# Mutating a minibinder against deoxyribose-phosphate aldolase

The target is deoxyribose-phosphate aldolase from Clostridioides difficile.

Target sequence: MKHILKTVDHTILKATTTWEDIKILCDEAVDMSVASVCIPPSYVKRASEYLKGKIKICTVIGFPLGYQTTATKVFEAKDAIENGADEVDMVVNISDIKNKDYDNIGKEIKEIKKAIGDKVLKVIIETCYLDEDEKIKMCEIVTMSGSDFIKTSTGMGTGGATLEDIKLMKEHVGKNVKIKAAGGVKSISDAEKFIEAGAERLGTSSICKILKNEDTTDY

Starting binder sequence: MPRFDPEIEEDLEEFRRYVERWERNGGPTLEERRELYDAFYKARGYGNEELEDVVFDAFMELLRALEEAR

In silico complex, binder last:
Amino acid sequence: MKHILKTVDHTILKATTTWEDIKILCDEAVDMSVASVCIPPSYVKRASEYLKGKIKICTVIGFPLGYQTTATKVFEAKDAIENGADEVDMVVNISDIKNKDYDNIGKEIKEIKKAIGDKVLKVIIETCYLDEDEKIKMCEIVTMSGSDFIKTSTGMGTGGATLEDIKLMKEHVGKNVKIKAAGGVKSISDAEKFIEAGAERLGTSSICKILKNEDTTDY
Amino acid sequence: MPRFDPEIEEDLEEFRRYVERWERNGGPTLEERRELYDAFYKARGYGNEELEDVVFDAFMELLRALEEAR
């Protein structure tokens, strides 16, 4: 199960999240050696001080609807990095996709990547709102804009990761673009299928809990 | 006057040829996409921010042209 855990961005993004919730998330992430914790931007600084580099910190920008201005998303990204984030997951402007304003999409991604330097950028395209041609186009734009990852879903939309979307992404992204599956990753079987199809990160709140319960056997 | 060293200019010209082929063909086959990506990564391999902007702008112009032709 270590091959699954090392892909996990252990996530809590509820509006009602307390600092105690974040501490528990961080402790679980360290204990299970996951890839990162993924937390609300307002907790990044406190989590960074608490973790002291033991686990990477991912946060979200333009989340979850993606319709903030580029200047606002750039500010969010810079602020997150200054506060100690190692990775940022940005949401694309979905309206730009529907309007076919590819210049604006590409420029925004490129600008955010430049703002965070060598830190990891993941671009959420929110596949549940896109048709196949739009998904392929976003694979091309994410590749050419220099993003480190393409990510399926916010977890807040009408649908999450699907195996078909992961396979489509693997086929259509450049060699340096990795894939993050998120939204509805609720079983070990799902995690294994997504990894086999090419996902290198899983955005989930469930997998660590499932594996802890399997280890305890006090169910 | 060339904007970049001769080696870089040659690789940029290769990337532009793939962009032109993609535009001419009305979009890529899987192999054509792979070839464009390879040329893109070759150009980015120099770590030259100005070159990266030129390559990015050329690709964005291609996408716009393809949409206008539909």

Every structure and binding outcome here is a computed prediction, and none has been measured.

1. The starting binder is the first parent, the design a mutant has to beat. Its R64, on helix 3, forms a salt bridge with target D103. Is R64N an upgrade or a downgrade for binding? Prediction: neither, a sideways move. N64 hydrogen-bonds to the same aspartate, while binder R70 gains a salt bridge with target D133. A neutral polar side chain seems to be enough here. The parent stays.

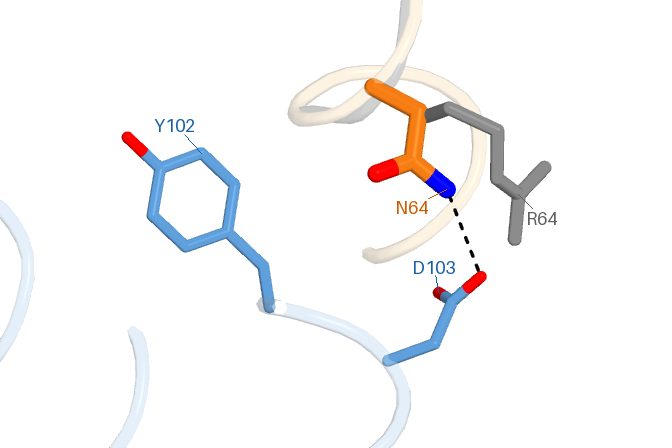
R64N beside target Y102 and D103, with the old side chain in gray, the new one in orange and target residues in blue. Only one of the repeated predictions is pictured each time, with dashes for its possible hydrogen bonds; a bond that most other predictions lack is treated as absent in the text.

2. Binder Y37, on helix 2, rests against target T143, M144, V173 and G174 and hydrogen-bonds to the backbone of H172. What's the verdict on Y37D? Prediction: unfavourable, with far weaker binding. The mutant cannot be placed reliably on the target. A short, charged aspartate probably can neither cover this largely nonpolar patch nor reach the backbone as the tyrosine does.

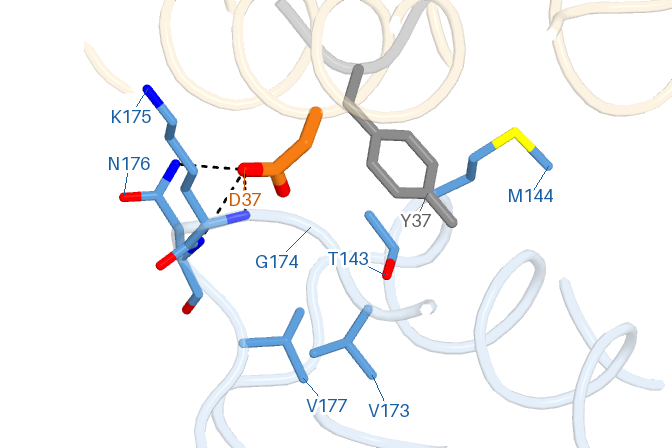
Y37D with target T143, M144 and the stretch from V173 to V177.

3. Binder F40, on helix 2, contacts target T143 and M144, while M60, on helix 3, only grazes target Y102, D103 and G106. Is F40K with M60F favourable or unfavourable? Prediction: strongly unfavourable. No convincing complex emerges. Putting a lysine against the target's methionine is a plausible cause, though this mutant cannot separate the two mutations.

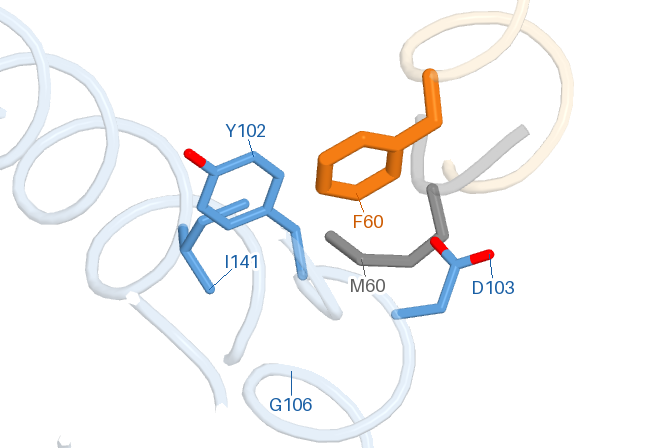
M60F with target Y102, D103, G106 and I141.

4. Binder L36, Y37, F40 and F59 all touch target M144, with Y37 also reaching the loop at V173 and F59 reaching E140. True or false: combining L36W, Y37Q, F40Y and F59R would outperform the parent? Prediction: false, it would fall far short. The binder's position becomes uncertain. Remodelling so much of the hydrophobic cluster probably spoils its fit around M144, but no single mutation can be blamed.

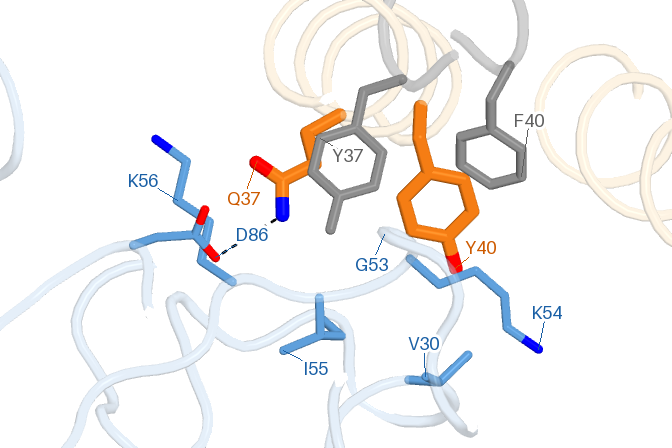
Y37Q and F40Y, with the old binder laid onto the new pose, near target V30, G53, K54, I55, K56 and D86.

5. Binder W22, on helix 1, leans on target E140, and E67, on helix 3, lies against target K100 and Y102. Does binding get better or worse with W22N and E67Q? Prediction: worse, most likely. Q67 hydrogen-bonds to target D101, but N22 makes no lasting contact, and binder R33 loses its salt bridge with E140. The new hydrogen bond may be too little to repay the losses around that glutamate.

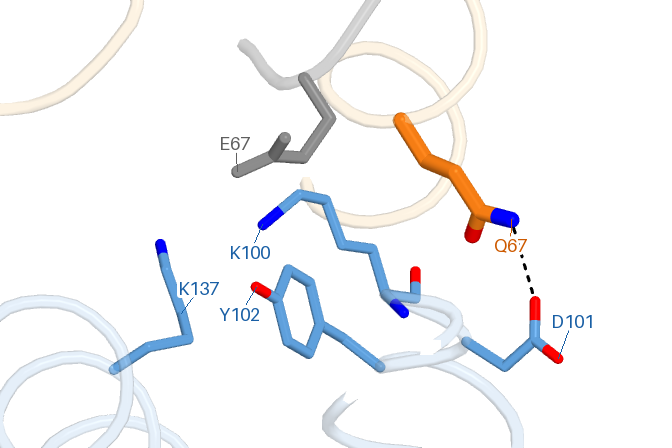
E67Q with target K100, D101, Y102 and K137.

6. Binder Y41, on helix 2, lies along target G174, K175 and N176, hydrogen-bonding to the backbone of K175 and N176. Binder D53, on helix 3, forms salt bridges with target K110 and K114. Do Y41T and D53K weaken or strengthen the grip? Prediction: they weaken it greatly. There is no trustworthy bound arrangement. Threonine is probably too short for the loop, and the new lysine would face like charges, so either could be responsible.

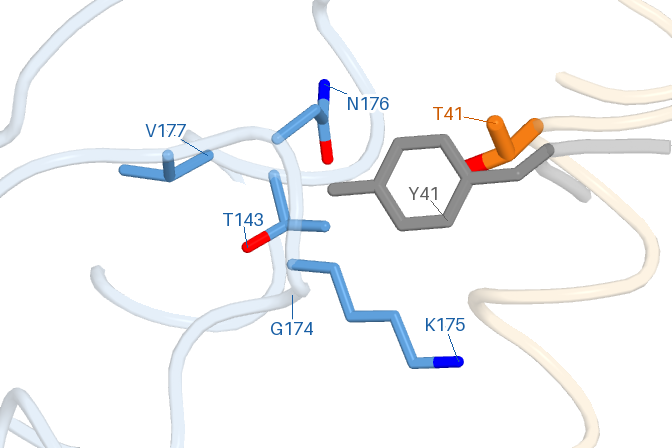
Y41T with target T143, G174, K175, N176 and V177.

7. Binder F59, on helix 3, presses against target E140 and M144. Is F59K an upgrade or a downgrade? Prediction: a large downgrade. This mutation alone leaves the binder without a well-defined place on the target. Lysine could in principle pair with E140, but the position appears to need a nonpolar surface against M144 much more than a charge.

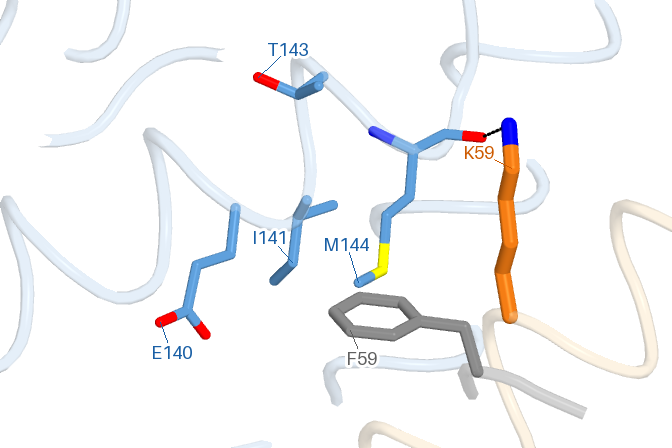
F59K with target E140, I141, T143 and M144.

8. Binder F56, on helix 3, nestles against target G106, K107, K110 and S145. Binder F40 touches T143 and M144, D53 pairs with K110 and K114, and R64 pairs with D103. What's the verdict on F40W, D53E, F56Q and R64Y together? Prediction: unfavourable, with much weaker binding. The complex is too uncertain to read contacts from. Losing the ring at 56 and crowding position 40 are both reasonable suspects.

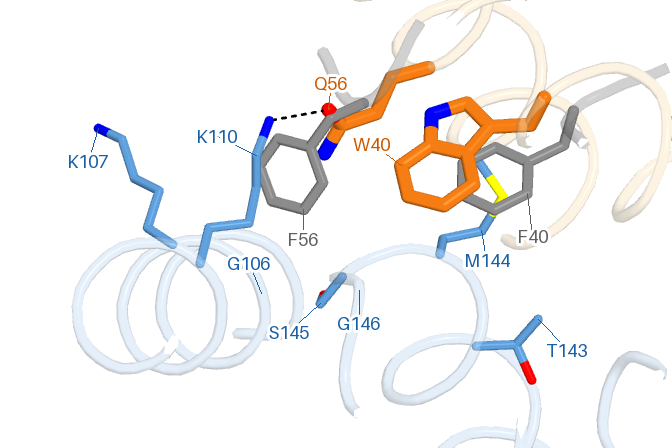
F56Q and F40W with target G106, K107, K110 and the stretch from T143 to G146.

9. Binder L63, on helix 3, fits against target Y102, K137 and I141. Is L63M favourable or unfavourable? Prediction: neither, it looks neutral. M63 only brushes target Y102, E140 and I141, while binder R34 gains hydrogen bonds to the target backbone at K170, E171 and V173. Another hydrophobic side chain seems tolerable, or the distant gains may offset the looser fit. The parent keeps L63.

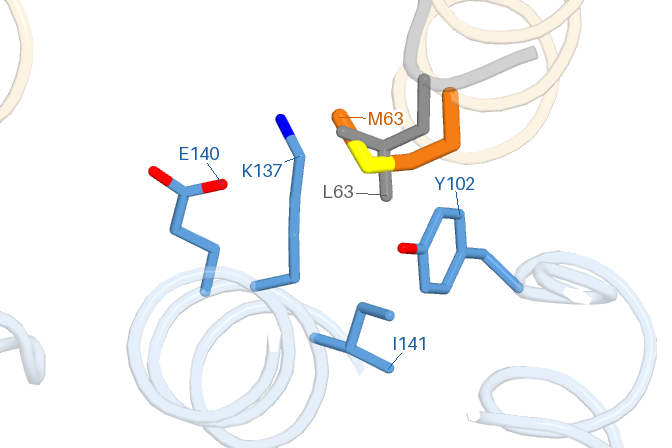
L63M with target Y102, K137, E140 and I141.

10. Binder Y41 holds the target loop from G174 to N176 through close packing and backbone hydrogen bonds. True or false: Y41N alone would outperform the parent? Prediction: false, it would underperform badly. The binder no longer settles convincingly on the target. Asparagine can hydrogen-bond too, so the reach and broad ring of tyrosine are probably what it lacks.

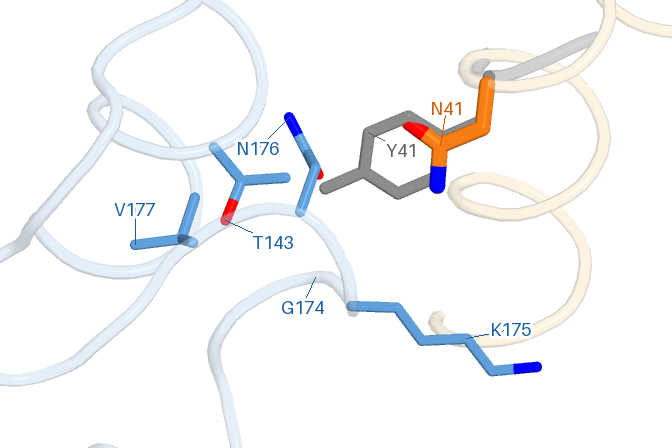
Y41N with target T143 and the loop from G174 to V177.

11. Binder L30, near the start of helix 2, sits against target E171. Does binding get better or worse with L30N? Prediction: much better, most likely. N30 hydrogen-bonds to E171. Elsewhere, binder Y37 gains contact with target E140, and L36 loses contact with M144. A polar amide plausibly suits a charged glutamate better than leucine does, although these modest changes may not explain so large a gain. This mutant becomes the parent.

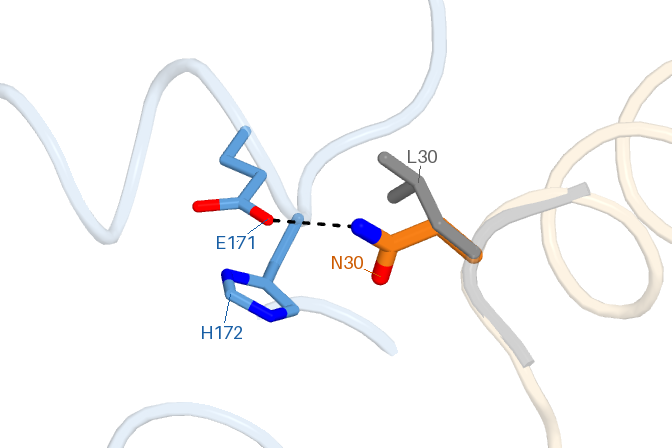
L30N with target E171 and H172.

12. Neither binder R24, on helix 1, nor A43, on helix 2, touches the target consistently. Do R24K and A43L weaken or strengthen the grip? Prediction: they strengthen it. The new side chains make no regular contact either, and binder Y37 loses its touch on target E140, so the contacts do not explain the gain. An effect on the binder's own fold is possible. Both mutations join L30N in the parent.

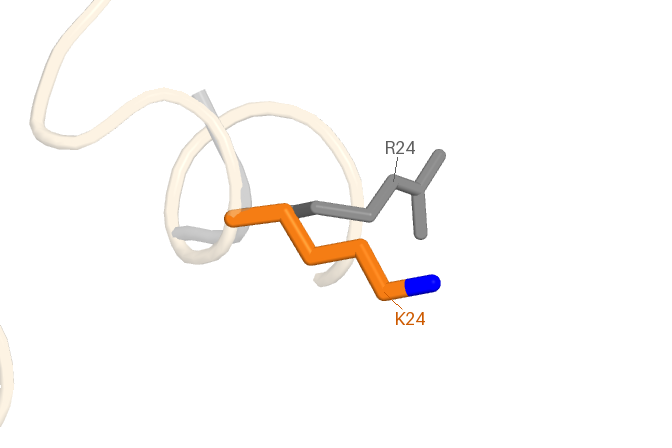
R24K, with no target residue close enough to be drawn.

13. Binder Y18 and E23, on helix 1, have no stable contact with the target. In this parent, binder R34 hydrogen-bonds to the backbone of target E171, and M60 touches G106. Is the combination of Y18L, E23L, R34Q and M60F an upgrade or a downgrade? Prediction: a slight upgrade. Q34 hydrogen-bonds to the target backbone at E171 and V173, and F60 spreads across target Y102, D103, G106 and I141. Either might help, but neither is isolated. Since F60 is tolerated here, F40K looks the likelier culprit in mutant 3. All four mutations pass into the parent.

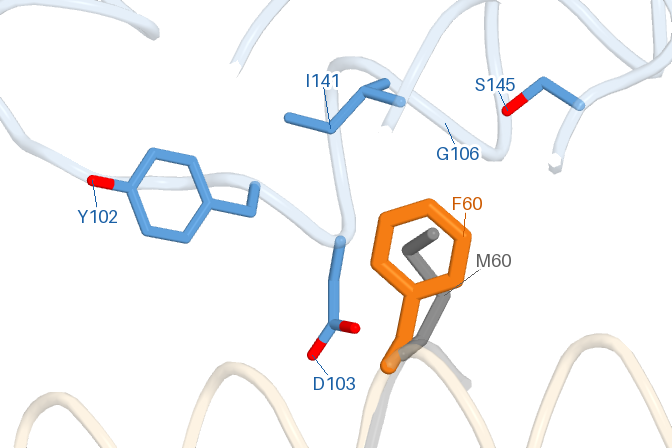
M60F with target Y102, D103, G106, I141 and S145.

14. Binder R44, on helix 2, skims target G146, and D53 pairs with K110. Binder F56 lies against G106, K107, K110 and S145, and L63 against Y102, K137 and I141. What's the verdict on R44Q, D53Q, F56Y and L63Y? Prediction: unfavourable, with weaker binding. Y56 hydrogen-bonds to the target backbone at D103, G106 and K107, and Y63 to target E140. However, Q53 gives up the salt bridge, and Q44 hardly reaches target N176. The lost charge pair, or the cost of burying hydroxyl groups, may outweigh the added hydrogen bonds.

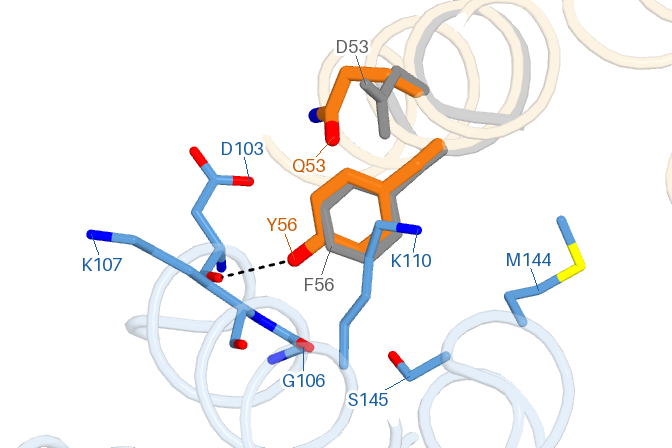
F56Y and D53Q with target D103, G106, K107, K110, M144 and S145.

15. Binder D5, in a loop, and L23, on helix 1, make no lasting target contact. Binder R44 skims target G146, while F60 covers Y102, D103, G106 and I141. Is the set D5E, L23E, R44K and F60M favourable or unfavourable? Prediction: neither, it looks neutral. Of the new residues, only M60 holds a contact, with target D103. Binder N30 also regains its hydrogen bond to target E171, which has faded in the parent. The ring at 60 therefore seems dispensable, though other changes could be compensating. The parent is unchanged.

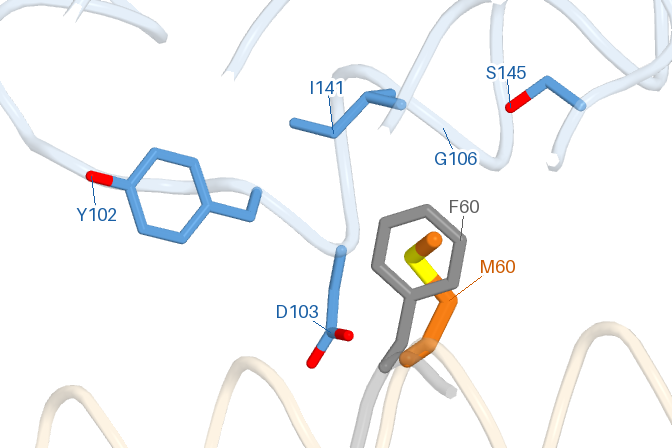
F60M with target Y102, D103, G106, I141 and S145.

16. Binder R21 and N25, on helix 1, have no regular partner on the target. Binder Q34 bonds to the backbone of target E171 and V173, and R44 lightly touches G146. True or false: R21E, N25P, Q34R and R44K together would outperform the parent? Prediction: false, they would underperform. None of the new residues keeps a target contact, and binder F15 and Y37 lose contact with M144 and E140, respectively. Losing the glutamine's hydrogen bonds may matter, and proline may distort the end of helix 1.

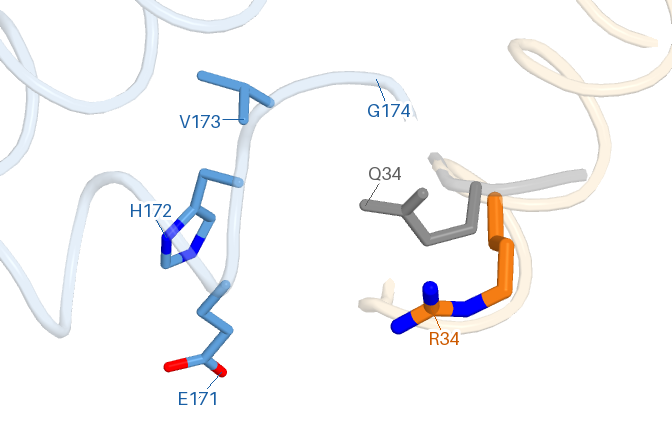
Q34R with target E171, H172, V173 and G174.

17. In the parent, N30 only grazes target E171 and H172, and F40 touches M144. Binder Y41 holds the loop from G174 to N176, and F56 rests on G106, K107, K110 and S145. Does binding get better or worse with N30T, F40Y, Y41E and F56E? Prediction: worse, most likely. T30 just reaches target E171, and Y40 stays on M144 and bonds to its backbone. E41 hydrogen-bonds to target N176, and E56 forms a salt bridge with K110. These polar links probably fail to replace the broad surfaces of the lost rings.

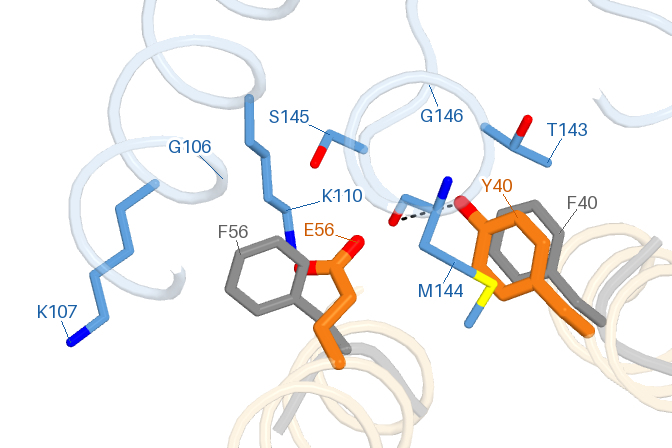
F56E and F40Y with target G106, K107, K110 and the stretch from T143 to G146.

The best design overall is mutant 13, which carries Y18L, E23L, R24K, L30N, R34Q, A43L and M60F. It is predicted to bind far better than the starting binder, and its interface is modelled with confidence.

Final binder sequence: MPRFDPEIEEDLEEFRRLVERWLKNGGPTNEERQELYDAFYKLRGYGNEELEDVVFDAFFELLRALEEAR

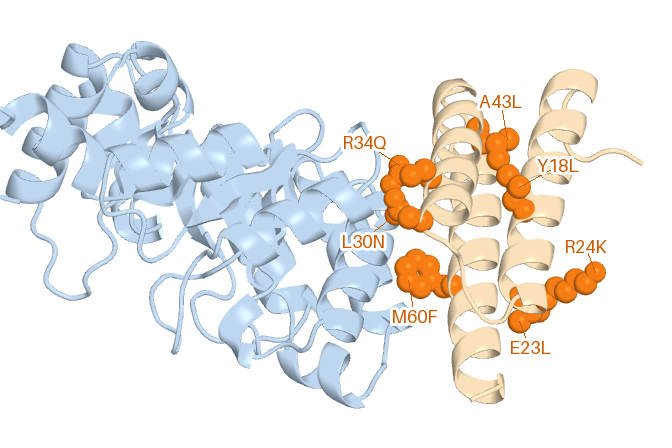
The final complex, with the target in pale blue, the binder in pale orange and the side chains that differ from the start as orange spheres.

The predictions favour an aromatic core on binder helices 2 and 3. The clearest cases are Y37, Y41 and F59, where single mutations to polar or charged residues are each expected to weaken binding severely. The tyrosines combine ring contacts with hydrogen bonds to the target backbone between H172 and N176, while F59 covers target E140 and M144. Binder F40, against target M144, and F56, against G106 and K110, also look worth keeping, although they change only alongside other residues.

Around that core, the predictions favour polar side chains matched to their neighbours. Asparagine at binder position 30, beside target E171, is the only improvement traced to a single mutation, even though its hydrogen bond comes and goes. With less certainty, the binder benefits from an acid at 53 facing target K110, glutamine at 34 near the target backbone, and W22 and R33 beside target E140. Binder positions 60 and 63 accept methionine in place of phenylalanine or leucine, and 64 accepts asparagine.

The changes to avoid are shrinking or charging the core aromatics, and trading their packing or the D53 salt bridge for extra hydrogen bonds. Positions away from the interface still deserve attention, since R24K and A43L together improve predicted binding without any lasting contact with the target.